# Fitting a Minibinder to the Surface of NrdC

The binding site on NrdC mixes charged side chains, exposed backbone groups and nonpolar rings. A binder has to cover the nonpolar surface while compensating the polar groups it separates from water. Here a helical minibinder of 74 residues faces that problem.

NrdC target: MSKSPGGTVIYTRTGCPYCTKIKEVYNMNGWTFTEYQLNVQYTRAQFKQEFGPNATFPQVVINGQKMGGCTETVKYLRESKLL

Starting binder: LSQAEMEALAARFIRRVEREKASASSELALMDRIARDILRANGLSASPSSIEKFINKALDYAEDMADRGINLVN

Computed backbone of the complex, before any changes:
């Protein structure tokens, strides 16, 4: 029986190929997530305050834990045997 | 790496992607390869995480330049 990673929030922006990639990973596995889009649910200033002035998109939070971007999240999912 | 150096690499990345994208079957795969080549050529880490971050910074830079009316390709 397949397990999900838990409550996931993905911070995205338009024109973001790795944002699309991590959402595709979730969709292909039937996992749900909450998407916060830049300038819809949050501002650039809020993003920098939350993730740091040099943070890039996407940023993924699973069960309240900051995973980083798409690459770090996929690595976590593989190490956790969910992928 | 200075801001000016990062911007120069970003501009190089954008120009190479634009030059080659018509013949590429996957735009993300093309961007990944070009980013890896540029990072390695400059003695920088080309790990998957470094490539993702570089690509996103380069695309942010290209969007910023476009907003200012600056065309990196011409």

All structures are computed, and each outcome reflects a predicted assessment of the interface, not a measurement of affinity.

In the starting model, the binder's second helix meets target Y18. Its third helix runs from target C70, T71 and E72, past the target loop containing T56 and F57, to target R13. Each round makes one change to the baseline, the best design so far, and is judged against it.

## The T56 loop and the C70 helix

Round 1 makes the change K57R, which is predicted to be neutral. Binder K57 rests against target T56, whereas the arginine only grazes target N54 and T56. The positive charge is preserved, and close packing here seems to matter little. The baseline keeps its lysine.

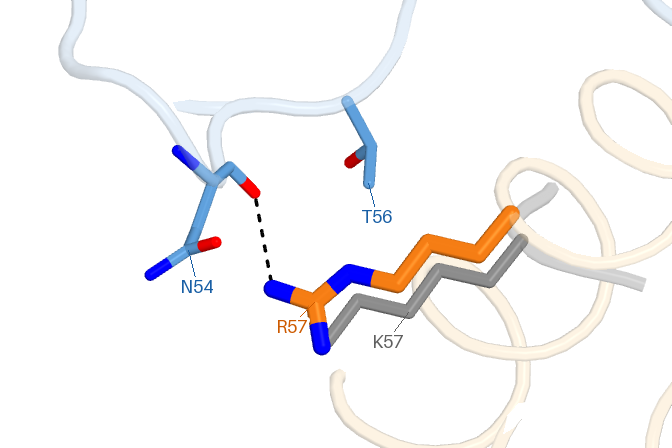
K57R beside target N54 and T56, with the old side chain in gray, the new one in orange and target residues in blue. Dashes in these pictures mark polar contacts in a single prediction; the text counts only contacts that most of the models share.

In round 2, E52I is expected to leave affinity about the same. Binder E52 packs against target Y18 and C70 and forms hydrogen bonds to the backbone of C70 and T71 and the side chain of T71, although it lies near the like charge of target E72. Isoleucine instead packs against target Y18 and T56, and the binder shifts. Binder L28 replaces L59 against target P17, binder E63 gains a salt bridge to target R44, and binder S49 loses its hydrogen bond to target E72. These gains and losses may cancel, and the change is not kept.

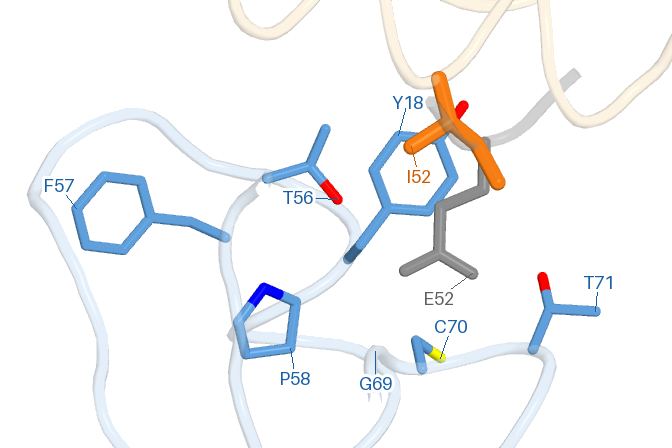
E52I among target Y18, T56, C70 and T71.

Round 3 tries E52R, and the prediction is deleterious. The variant cannot be placed reliably on the target, so its contacts are unknown. A positive charge might seem a good match for target E72, but arginine cannot accept hydrogen bonds as glutamate does, and its length may be hard to accommodate.

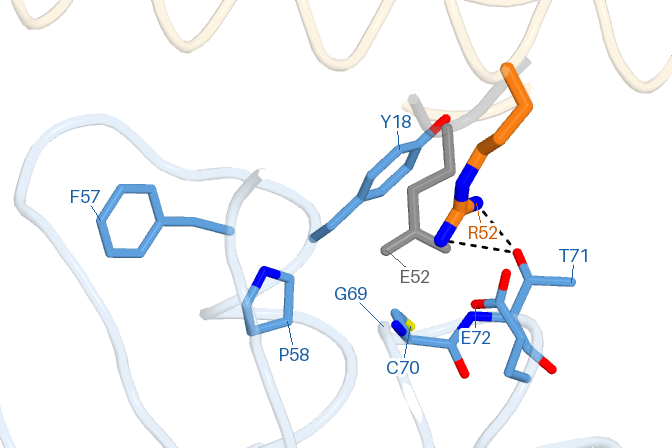
E52R with target Y18, C70, T71 and E72.

S49Q, in round 4, is predicted to be neutral. The serine's hydrogen bond to target E72 gives way to glutamine packing against target T71 and E72. The exchange appears roughly even, and serine stays.

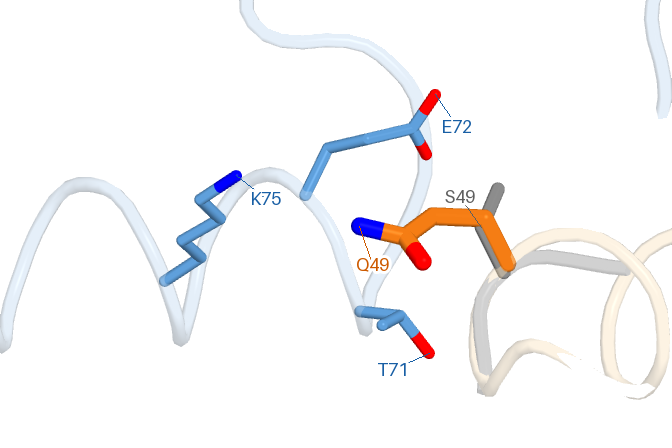
S49Q near target T71, E72 and K75.

## The arginine patch

Round 5 introduces E63S, with no appreciable effect expected on affinity. Binder E63 forms a salt bridge with target R13, which serine scarcely reaches. That bridge may be dispensable because binder D60 also pairs with R13. The baseline is unchanged.

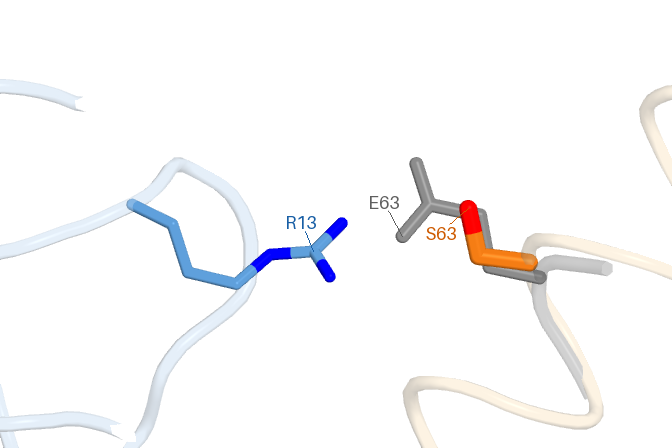
E63S opposite target R13.

In round 6, D60E is predicted to be beneficial. Aspartate pairs with target R13, while glutamate forms salt bridges with both R13 and target R44. The charge is the same, so the advantage probably comes from the extra methylene group, which extends the carboxylate's reach. D60E enters the baseline.

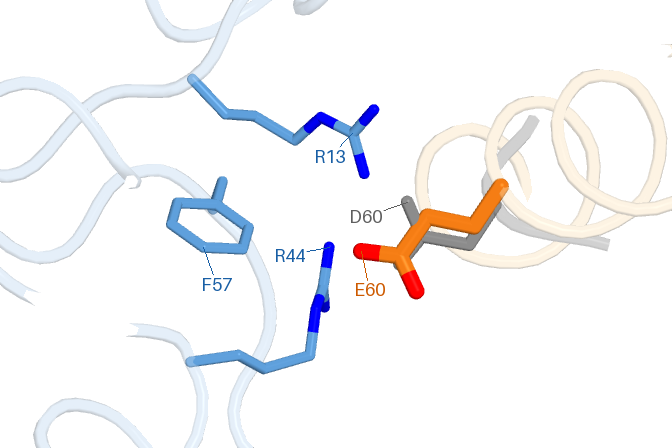
D60E with target R13, R44 and F57.

## Y18 and the neighboring helix end

Round 7 makes L28V, which is expected to reduce affinity sharply. In the baseline, L28 on the binder's second helix lies against target Y18 and K21. With valine, no dependable binding arrangement emerges. Valine is also nonpolar, but it is shorter and branches next to the backbone, so it may both fall short of the target and suit the helix less well.

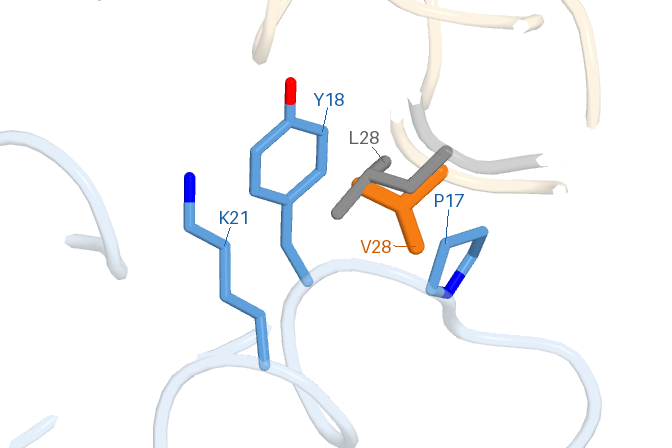
L28V facing target P17, Y18 and K21.

E52K, the change in round 8, is predicted to be strongly deleterious. It removes the glutamate that bonds to target C70 and T71, and the binder's placement becomes uncertain. Those target residues begin a helix, where free backbone NH groups generally welcome a negative acceptor. Lysine, a positive donor, is plausibly a poor match despite nearby target E72.

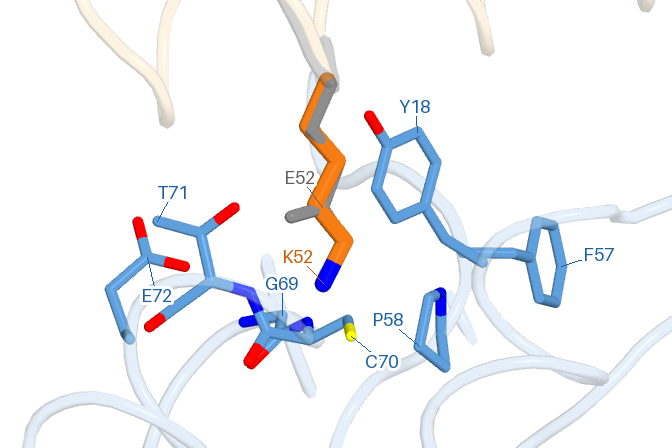
E52K, overlaid on the earlier design's pose, with target C70, T71 and E72.

Round 9 tests E52Y, and a large loss of affinity is expected. The model settles on no trustworthy complex. Tyrosine can form hydrogen bonds, but its hydroxyl sits beyond a bulky ring that may not fit where glutamate lies, against target Y18 and C70.

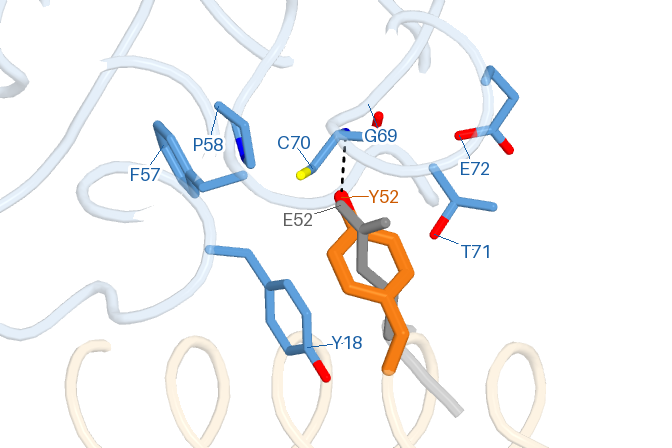
E52Y among target Y18, F57, C70 and T71.

In round 10, E52L is predicted to be highly deleterious. Leucine cannot reproduce the glutamate's hydrogen bonds, and the variant has no reliable docking position. Isoleucine also lacks those bonds, yet finds a shifted arrangement in the starting design. The contacts do not explain why these isomers differ, and their baselines are not identical. D60E remains the only change carried forward.

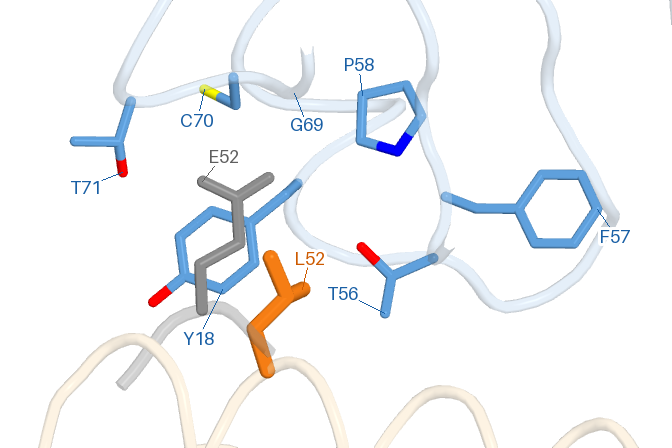
E52L with target Y18, T56, C70 and T71.

## The backbone at F57

Round 11 makes N56S, which is expected to enhance affinity greatly. Asparagine and serine both sit against target T56 and form a hydrogen bond to the backbone of target F57. Elsewhere, binder I55 loses contact with target Y18. The smaller, less flexible serine might make its bond at lower cost, but the contacts do not account for so large a gain. The baseline now carries N56S/D60E.

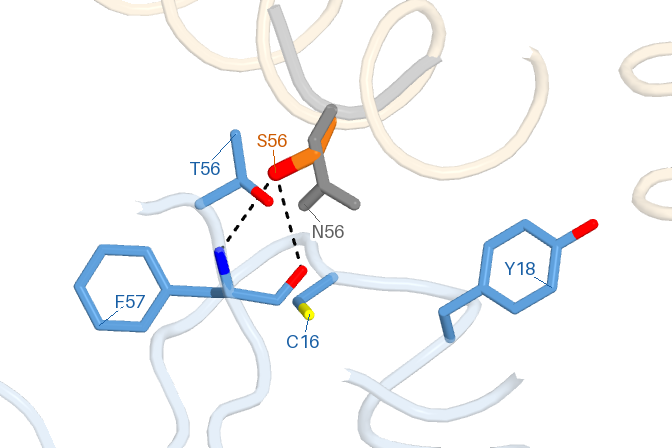
N56S beside target C16, Y18, T56 and F57.

S56H follows in round 12 and is predicted to be neutral. Histidine keeps the contact with target T56 and the backbone bond to target F57, and adds packing against F57, while binder K57 leaves target T56. Since a ring does about as well as serine, small size alone cannot explain the previous result. Serine is retained.

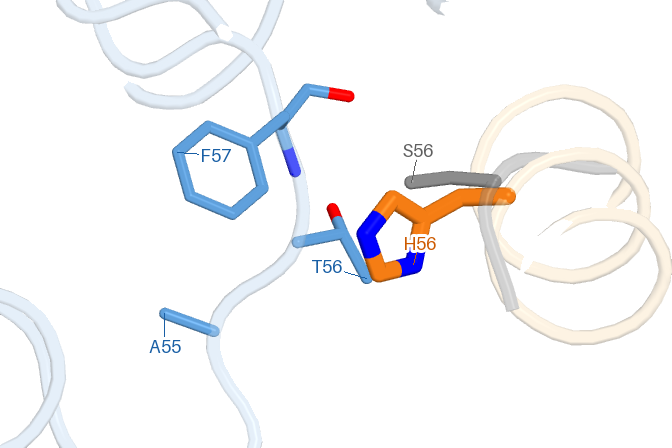
S56H along target A55, T56 and F57.

## The helix bearing P17 and K21

In round 13, L28K is expected to reduce affinity. Lysine touches target Y18 and K21, just as leucine does, so the partners alone do not reveal the cause. One possibility is that its slender chain covers the tyrosine less well while bringing a positive charge toward target K21. Leucine stays.

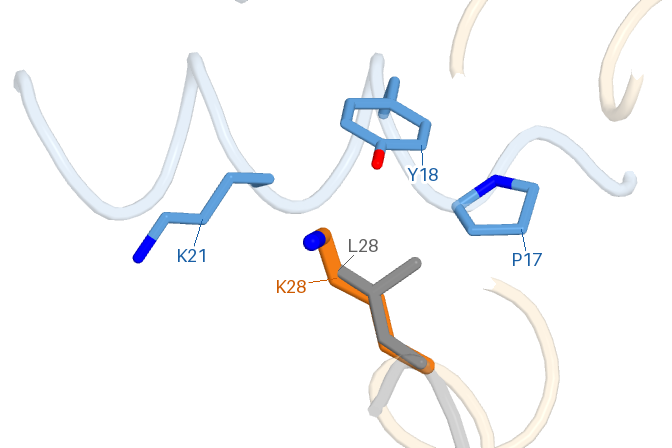
L28K against target P17, Y18 and K21.

Round 14 introduces L59Y, and the prediction is neutral. Either side chain packs against target P17. With tyrosine, binder M31 and I55 also meet P17, and binder E63 gains a hydrogen bond to target T14. Added contacts thus need not improve a design, and the change is set aside.

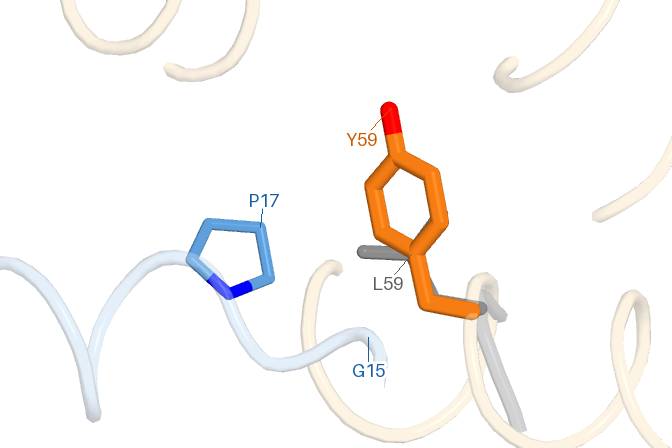
L59Y next to target G15 and P17.

## The polar sites around E72 and R13

S49H, in round 15, is predicted to be strongly deleterious. Histidine preserves the serine's hydrogen bond to target E72, and binder I55 regains contact with target Y18, so the contacts leave the loss unexplained. A rigid ring may fit less easily here than serine or the flexible glutamine tolerated in the starting design.

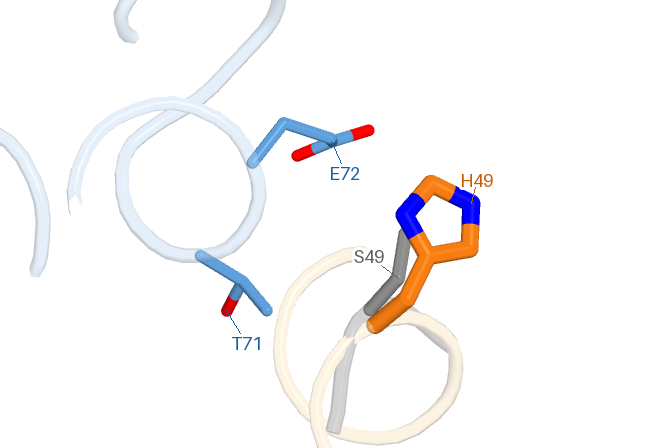
S49H beside target T71 and E72.

Round 16 tests E52Q, for which affinity is expected to fall steeply. Binder E52 now packs against target G69 as well as Y18 and C70, with its hydrogen bonds intact. The glutamine variant cannot be positioned with confidence. Because glutamine has nearly the same shape, the result suggests that this arrangement depends on the charged carboxylate at the start of the target helix.

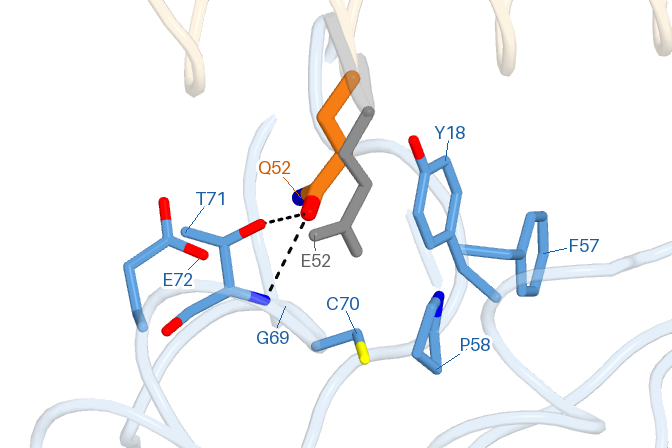
E52Q among target Y18, G69, C70, T71 and E72.

Round 17 applies E52L to the N56S/D60E baseline, and it is again predicted to be highly deleterious. The glutamate's bonds to target C70 and T71 are unavailable to leucine, and no convincing complex appears. Serine at binder position 56 evidently does not compensate.

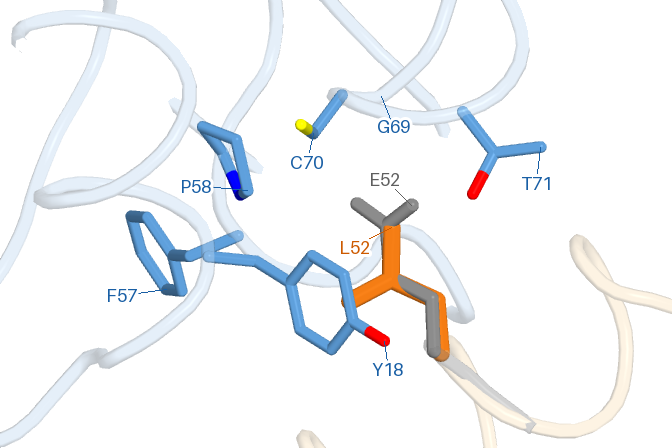
E52L, superimposed on the earlier design's pose, with target Y18, G69, C70 and T71.

In round 18, E60A is expected to reduce affinity. The salt bridges to target R13 and R44 disappear, and alanine only brushes R13. Binder K53 gains a salt bridge to target E72, apparently too little to offset the loss. Glutamate stays.

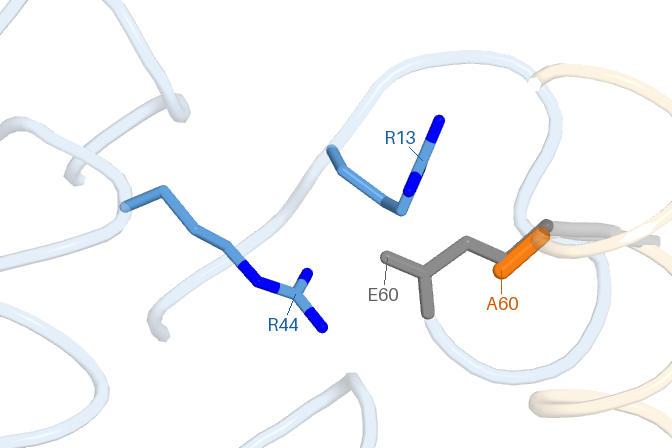
E60A opposite target R13 and R44.

## The interface as a whole

The best design carries N56S/D60E and is predicted to be far better than the starting binder.

Final binder: LSQAEMEALAARFIRRVEREKASASSELALMDRIARDILRANGLSASPSSIEKFISKALEYAEDMADRGINLVN

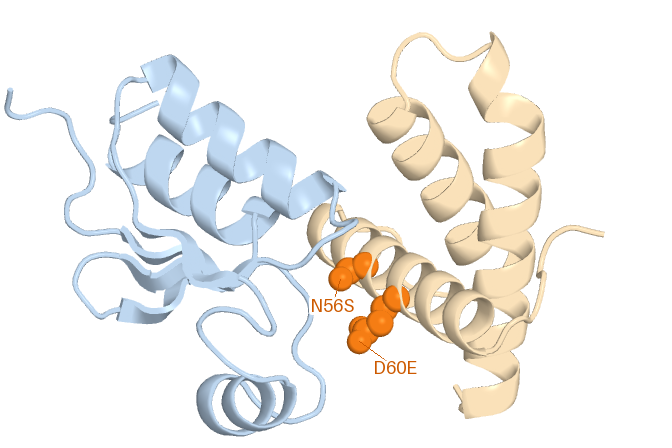
The final complex, with NrdC in pale blue, the binder in pale orange and the side chains changed by N56S/D60E as orange spheres.

The predictions favor a binder that presents glutamate at position 52 to the start of the target's C70 helix, even with target E72 nearby. Basic residues, tyrosine, leucine and glutamine are disfavored there, and isoleucine only breaks even in a shifted pose on the starting design. At binder position 60, they favor an acid long enough to reach both target R13 and R44. Between these sites, binder position 56 bonds to the backbone of target F57, with serine preferred to asparagine and histidine about as good as serine.

On the binder's second helix, the predictions favor leucine at position 28, over valine or lysine, to cover target Y18 and K21. Binder D32 also forms a hydrogen bond to Y18, but its contribution is untested. Binder positions 57, 59 and 63 tolerate the replacements tried, while position 49 accepts serine or glutamine but disfavors histidine. The modelled interface is best served by well-placed carboxylates at 52 and 60, a backbone hydrogen-bond partner at 56 and a nonpolar side chain with leucine's reach at 28.